# Designing a minibinder against a DUF3592 domain-containing protein

The target was a DUF3592 domain-containing protein from Edaphobacter sp.

Target sequence: MAGLVLDVLIEYLCRGITLMIRSIRSMKWPTTNAKVTGSERTSFACEVARISFSYKVADILYEGKQVVPFWSRNSAEQYVRFREPGTTVMVRVNPEDPGKSFLLDRVVSPGAGR

Starting minibinder: SEAEERKRVALDIFSRNIKILDSLMEEVREPAETDPEARRNYEAALAQRAIAVELREKVEAAQ

Structure prediction before any mutation:
């Protein structure tokens, strides 16, 4: 039992640091809209949202994915629920390597000019 | 034992994570004075560091 709790804490921290490194590395990348292509919650040691998305740069289609850790199932479920396939989200895209991207938490509202 | 090995590995991971977070905070410290996104990253790193320190202390004390 104590080992399982420790595994959750370690996974949460390590995944969080990975996202933070990517966030910092992407700070100066331009943003673009992306369409969610997959969104699911999974649970191994900690609760995780797995988001897949696609976007275009100069008419070329690219794909990305991001794994976001959560302390609770409810938080992960809510994250996934607001990002169902077809949802428009904002991502940062490396202008020197458009295959590299970072998913922002902001969801474009349904009324944002479709 | 297996439990002692897991504890030792966890403490090492927390210590390494704290070092990484310190390095990230230093990288964005100066930009954070003028750039809101850099400030958010600095504050997030500081918060994550506090969690890692607290967890390391709790795990170390749980003998």
């Amino acid at each position: 039992m104590a080992g399982l709790v420790l595994d959750v804490l370690i996974e949460y921290l390590c995944r969080g640091i990975t996202l933070m490194i990517r966030s910092i590395r992407s700070m100066k990348w331009p943003t673009t809209n992306a369409k969610v292509t997959g969104s699911e919650r999974t649970s191994f040691a900690c609760e995780v949202a797995r988001i897949s998305f696609s976007y275009k740069v100069a008419d070329i289609l690219y794909e990305g994915k991001q794994v976001v850790p959560f302390w609770s199932r409810n938080s992960a479920e809510q994250y996934v629920r607001f990002r169902e396939p077809g949802t428009t989200v904002m991502v940062r895209v490396n202008p020197e390597d458009p295959g590299k991207s970072f998913l922002l938490d902001r969801v474009v509202s349904p009324g944002a000019g479709r | 034992s297996e439990a002692e090995e897991r504890k030792r590995v966890a403490l090492d991971i927390f210590s390494r994570n704290i070092k990484i977070l310190d390095s990230l905070m230093e990288e964005v410290r100066e930009p954070a004075e003028t750039d809101p996104e850099a400030r958010r990253n600095y504050e997030a790193a500081l918060a994550q560091r506090a969690i890692a320190v607290e967890l390391r202390e709790k795990v170390e004390a749980a003998q």

All structures and binding effects described here were computed, not measured.

## Binder positions facing the target's helical surface

The first design carried L24V, in binder helix 1, where leucine had packed against the target's Met20, Ile21 and Ile24. The substitution was predicted to be deleterious, so the starting sequence remained the template. Valine kept Met20 and Ile24 but lost Ile21. It is a carbon shorter and branches close to the backbone, so it probably could not fill this hydrophobic patch.

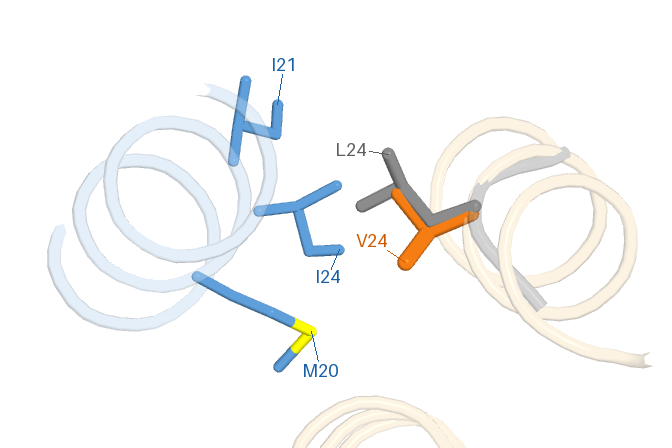
L24V beside the target's Met20, Ile21 and Ile24, with the old side chain in gray, the new one in orange and target residues in blue. Only one of the repeated predictions is pictured each time, with dashes for its possible hydrogen bonds; the text goes by what most predictions agree on, which may be fewer bonds.

A52N+L55Y changed binder helix 2, where Ala52 had grazed the target's Leu13 and Leu55 had rested on its Leu9. This pair was predicted to be beneficial and became the template. Asn52 still only brushed Leu13, and Tyr55 still lay on Leu9, so the contacts offered no clear explanation. The ring may have covered Leu9 more fully, but neither substitution could be credited separately.

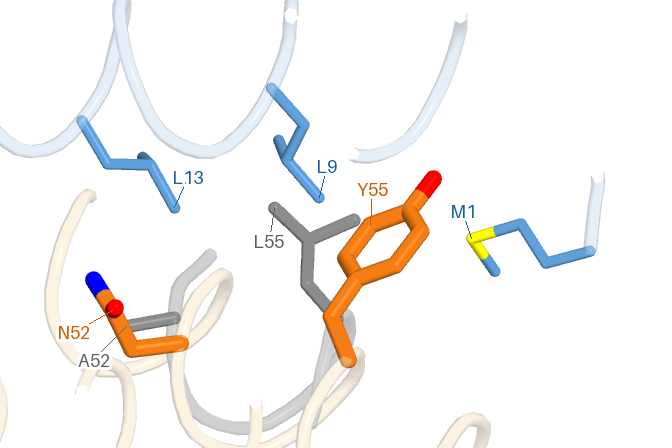
L55Y and A52N with the target's Met1, Leu9 and Leu13.

In I13E+L24K, the helix 1 residues replaced were Ile13, which had contacted the target's Ile10, and Leu24, on the Met20, Ile21 and Ile24 patch. The combination was predicted to be strongly deleterious and was dropped. The binder could no longer be placed reliably on the target. Burying a charge against hydrophobic side chains costs it its hydration, and either substitution, or both, may have incurred that penalty.

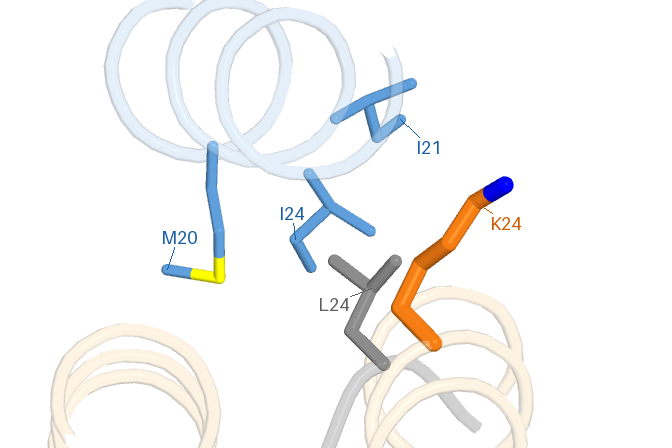
L24K with the target's Met20, Ile21 and Ile24.

## Helix 2 and the contact with Arg25

Q48M+V59A altered helix 2. Gln48 had packed on the target's Leu13 and hydrogen-bonded to its backbone, while Val59 had lightly touched the target's Leu6. The predicted effect was neutral, and the template was unchanged. Met48 lay across Leu13, Gly16 and Met20, and Ala59 made no persistent contact. Added nonpolar packing may have made up for the lost hydrogen bond, although opposing effects at the two positions could not be excluded.

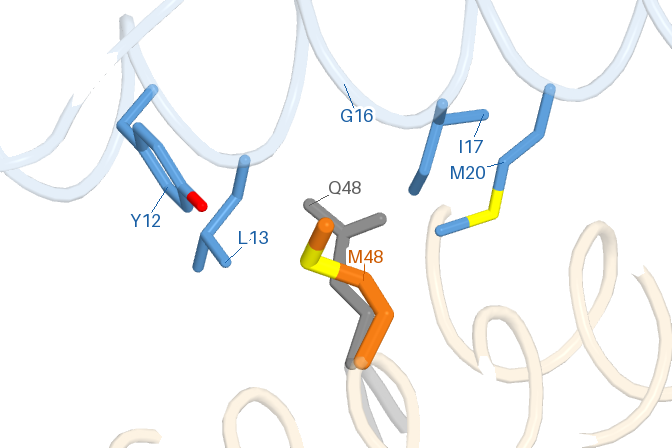
Q48M with the target's Tyr12, Leu13, Gly16, Ile17 and Met20.

Next came E27K+K58R. Glu27 in helix 1 had formed a salt bridge with the target's Arg25, and Lys58 in helix 2 had skimmed its Met1. Together the substitutions were predicted to be neutral and were not kept. Neither new side chain held a contact, while binder Val28 picked up the target's Met27. The salt bridge apparently contributed little, as is common when an ion pair competes with water.

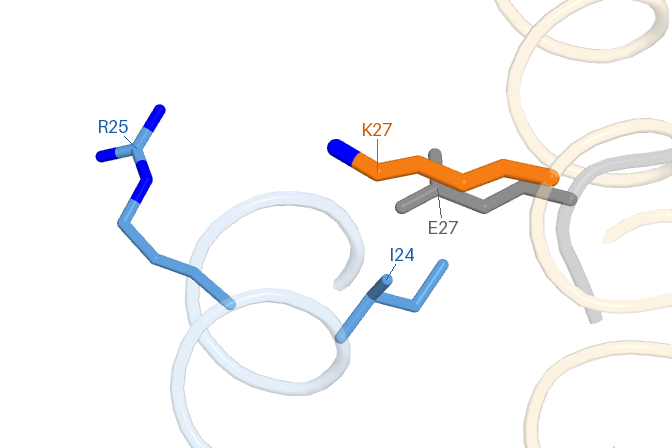
E27K with the target's Ile24 and Arg25.

Y55M replaced the helix 2 tyrosine lying on the target's Leu9. It was predicted to be neutral, and Tyr55 stayed. Methionine preserved the Leu9 contact and also reached Met1. An aromatic ring therefore seemed unnecessary here, since a long, flexible nonpolar chain served about as well.

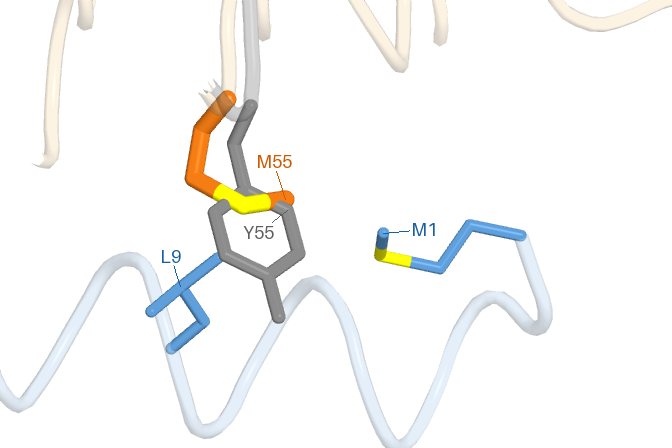
Y55M with the target's Met1 and Leu9.

## Along helix 1 and across to position 52

N17V+N52V exchanged asparagines on both helices: Asn17 had packed against the target's Ile17, and Asn52 had been in glancing contact with its Leu13. This design was predicted to be strongly deleterious and was set aside. Both valines packed on those same partners, and binder Ile51 gained the target's Trp71. However, binder Ile13 and Phe14 both lost the target's Ile10, and a salt bridge between binder Arg6 and target Asp7 disappeared. The valines, whose branching fits poorly in helices, may have shifted the binder, though their separate roles were unresolved.

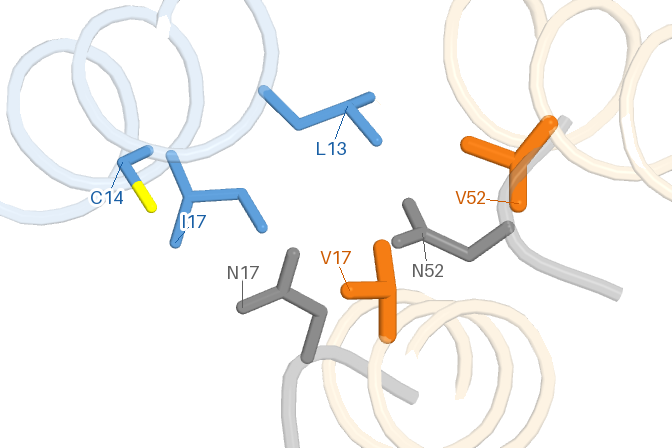
N17V and N52V with the target's Leu13, Cys14 and Ile17.

F14E targeted the helix 1 phenylalanine, which in the template had nestled among the target's Leu6, Leu9, Ile10 and Leu13. The predicted effect was strongly deleterious, so phenylalanine was retained. Glutamate only grazed Ile10 and Leu13. On helix 2, Gln48 lost its hydrogen bond and Ile51 its packing on Leu13. New contacts from binder Arg6 to target Gly3 and binder Asn52 to target Leu13 evidently did not compensate. The ring probably anchored this end of the interface, where a carboxylate would be both too small and costly to bury.

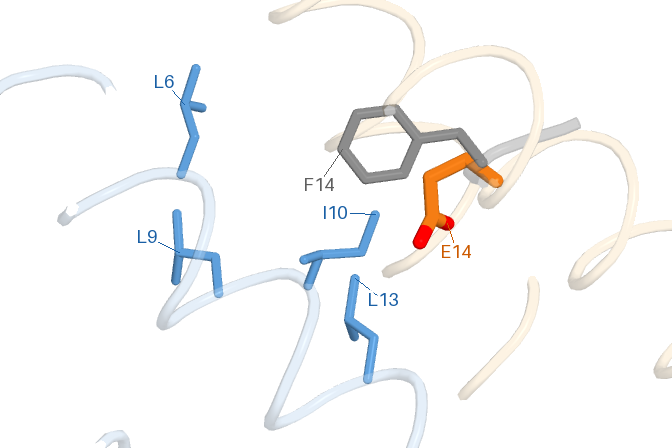
F14E with the target's Leu6, Leu9, Ile10 and Leu13.

The L21V+N52W design replaced Leu21, which had bridged the target's Ile17 and Met20, along with Asn52 beside the target's Leu13. It was predicted to be strongly deleterious and went no further. Trp52 spread over Leu13, Cys14 and Ile17, but Val21 lost Met20, binder Phe14 lost Leu13, and binder Arg6 lost its salt bridge to Asp7. The indole may have crowded Phe14, the valine may have left a gap, or both. New contacts in one place did not guarantee a better overall fit.

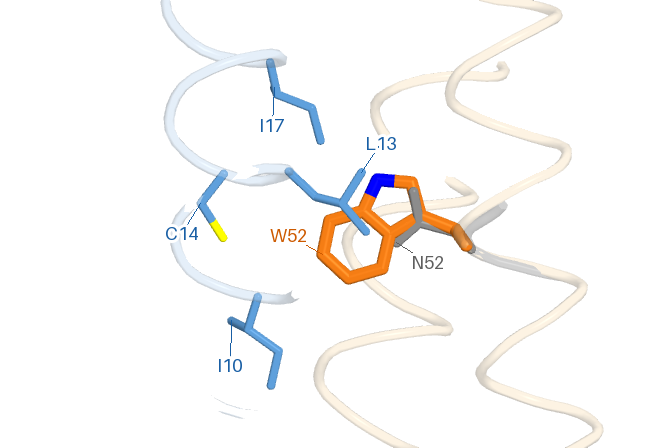
N52W with the target's Ile10, Leu13, Cys14 and Ile17.

R16H+L24M involved Arg16, which had brushed the target's Cys14, and Leu24 again, seated on the target's Met20, Ile21 and Ile24. The pair was predicted to be deleterious, leaving the template as it was. His16 had no lasting contact, and Met24 kept all of leucine's partners, so the contacts did not readily account for the result. If position 24 was responsible, it may have needed leucine's particular shape, with valine too short and methionine too flexible.

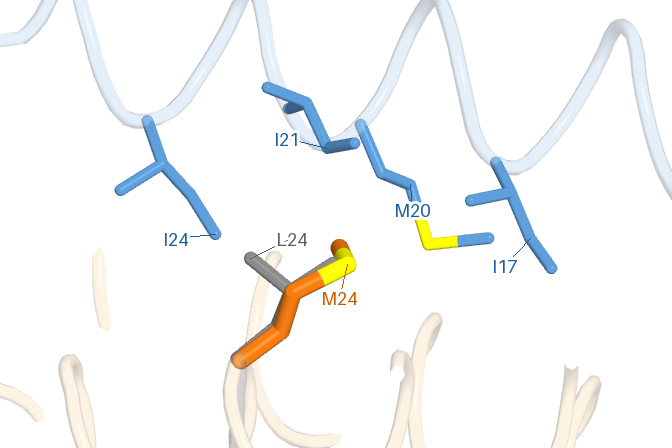
L24M with the target's Ile17, Met20, Ile21 and Ile24.

In L21N+Q48R, Leu21 had been packing on the target's Ile17 and Met20, and Gln48 had held the target's Leu13 through both packing and a backbone hydrogen bond. These substitutions were predicted to be deleterious and were discarded. Asn21 only skimmed leucine's former partners. Arg48 lay on Gly16 and Met20 but gave up Leu13, while binder Ile20 gained the target's Ile17. Either change could have hurt, since each put a more polar group against a largely nonpolar surface.

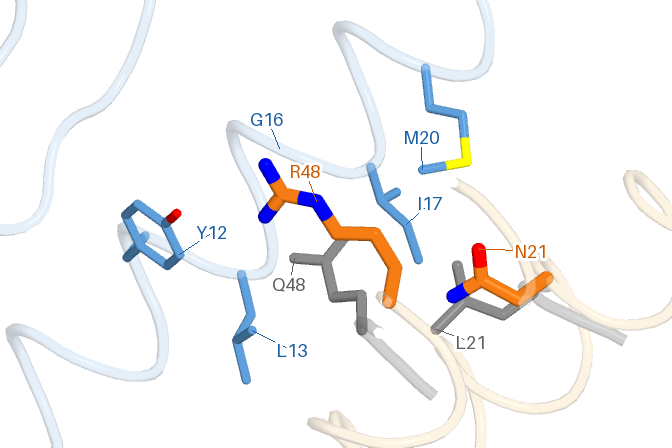
Q48R and L21N with the target's Tyr12, Leu13, Gly16, Ile17 and Met20.

V28D changed the valine near the end of helix 1, which had packed against the target's Ile24. Aspartate was predicted to be strongly deleterious, and Val28 stayed. No dependable binding pose emerged, so there were no new contacts to read. The short side chain would probably have held its charge right against Ile24, suggesting that the hydrophobic seal extended this far along the helix.

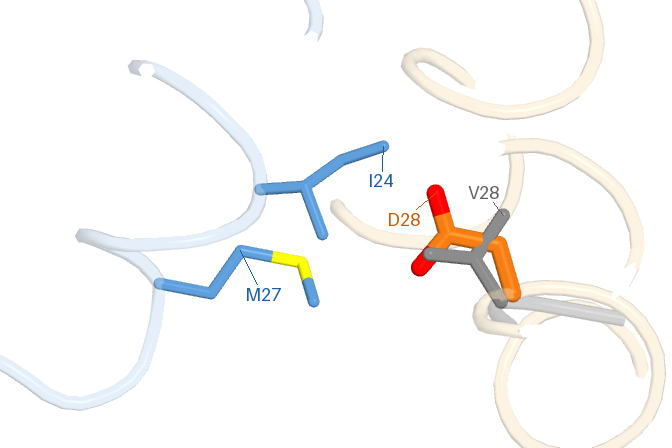
V28D laid onto the template's pose, with the target's Ile24 and Met27.

## Helix 2 and the N-terminal half of helix 1

A38M+K58E changed opposite ends of helix 2, where Ala38 had lightly touched the target's Met27 and Lys58 its Met1. The prediction was strongly deleterious, and neither substitution was adopted. Met38 packed on Met27, while Glu58 held no contact, which did little to explain so large an effect. Methionine may have been too bulky there, or the charge reversal may have been unfavorable. Losing Met1 alone seemed an unlikely cause, since the neutral design containing K58R had lost it too.

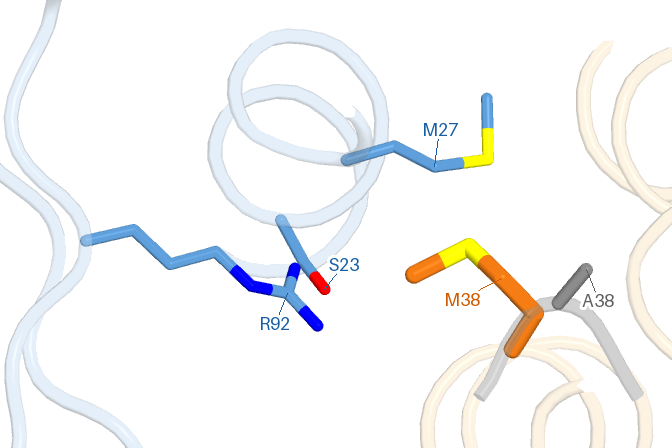
A38M with the target's Ser23, Met27 and Arg92.

A3E lay at the start of helix 1, where alanine had made no regular contact with the target. It was predicted to be neutral and was not carried forward. Glutamate made no contact either, and presumably pointed into solvent, where a charge is easily accommodated.

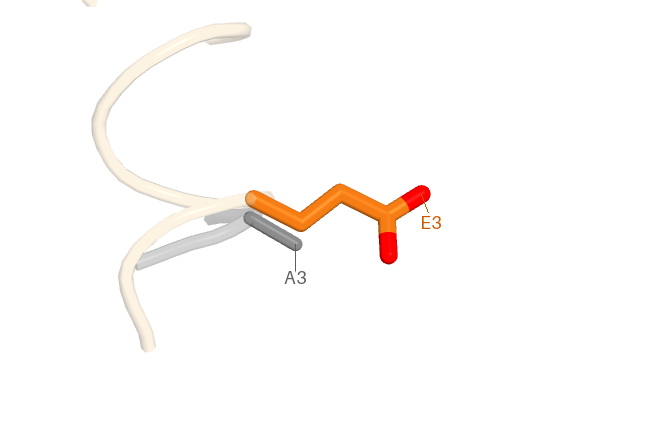
A3E, with no target residue near enough to be drawn.

E37P replaced the helix 2 glutamate that had formed a salt bridge with Arg92, on a target strand. This substitution was predicted to be neutral, so the template kept Glu37. Proline only grazed Arg92, and binder Val28 gained the target's Met27. The ion pair appeared dispensable. Proline was probably tolerated because the position lay near the helix's beginning, where its missing amide hydrogen matters least.

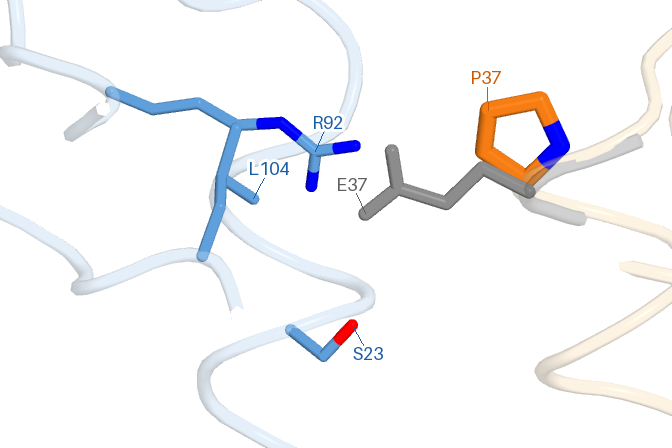
E37P with the target's Ser23, Arg92 and Leu104.

With R16E, the charge was reversed at the helix 1 position that had just reached the target's Cys14. The predicted outcome was neutral, and arginine remained. Glu16 made no consistent contact, so the touch on Cys14 seemed to matter little. This made L24M the likelier cause of the loss with R16H+L24M, although histidine itself was never tested alone.

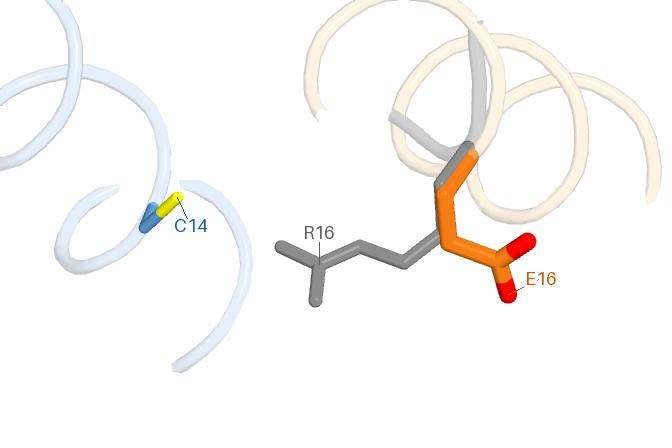
R16E with the target's Cys14.

Q48Y returned to the helix 2 glutamine that had packed on the target's Leu13 and hydrogen-bonded to its backbone. Tyrosine was predicted to be beneficial, and this design became the template. The hydrogen bond was gone, but the ring covered the target's Tyr12, Leu13, Gly16 and Met20, and binder Val59 now packed on the target's Leu6. Glycine's lack of a side chain leaves a shallow hollow on a helix, which probably suited a flat ring. In the earlier paired designs, methionine had not reached Tyr12, and arginine had missed both Tyr12 and Leu13.

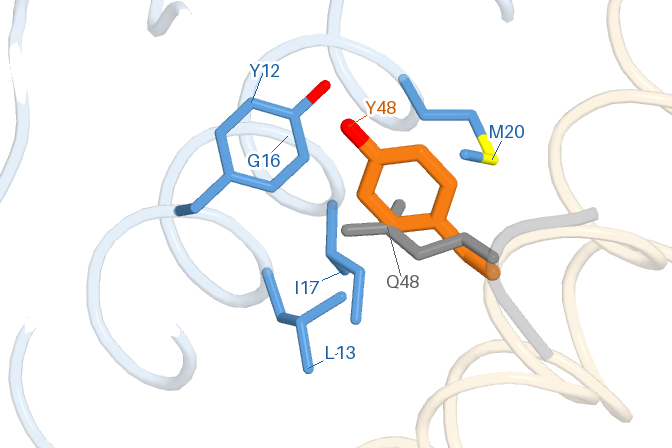
Q48Y with the target's Tyr12, Leu13, Gly16, Ile17 and Met20.

E37K, made on this new template, reversed the charge of the glutamate paired with the target's Arg92. Its effect was predicted to be neutral, and it was not kept. Lys37 sat close to Arg92 despite their like charges, perhaps because water screened them. Along with the proline result, this suggested that the salt bridge added little to predicted binding.

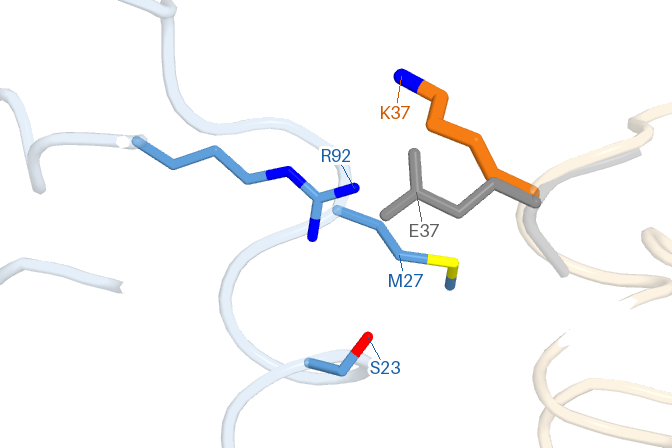
E37K with the target's Ser23, Met27 and Arg92.

## The interface as a whole

The best design carried Q48Y+A52N+L55Y. It was predicted to be much better than the starting minibinder, and its interface was modelled with confidence.

Final sequence: SEAEERKRVALDIFSRNIKILDSLMEEVREPAETDPEARRNYEAALAYRAINVEYREKVEAAQ

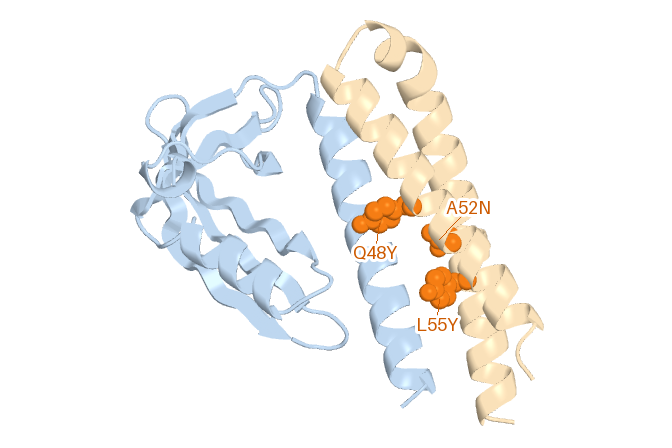
The whole final complex, with the target in pale blue, the binder in pale orange and the side chains that differ from the start as orange spheres.

The predictions favored continuous, well-fitted nonpolar packing along the target's helical face from Leu6 to Met27. On binder helix 1, the clearest preferences were for the Phe14 ring against the target's Leu6 and Ile10, leucine at 24 against Met20, Ile21 and Ile24, and a nonpolar residue such as valine at 28 against Ile24. Binder Ile13, Asn17 and Leu21 also looked worth keeping, though they were changed only in pairs.

On helix 2, the predictions favored tyrosine at 48, lying over the target's Tyr12, Leu13, Gly16 and Met20, and accepted either tyrosine or methionine at 55 against Leu9. Binder Asn41, hydrogen-bonded to the target's Ser23, and Ile51, packed on its Leu13, belonged to the interface but went untested. Binder positions 3, 16, 27 and 37 tolerated changes of charge, and the salt bridges to Arg25 and Arg92 seemed optional.

Above all, the predictions argued against placing charges on the hydrophobic face, and also against shortening Leu24. With less certainty, because the evidence came from paired substitutions, they disfavored smaller or polar residues at binder position 21, valine or tryptophan at 52, and methionine at 38 combined with glutamate at 58.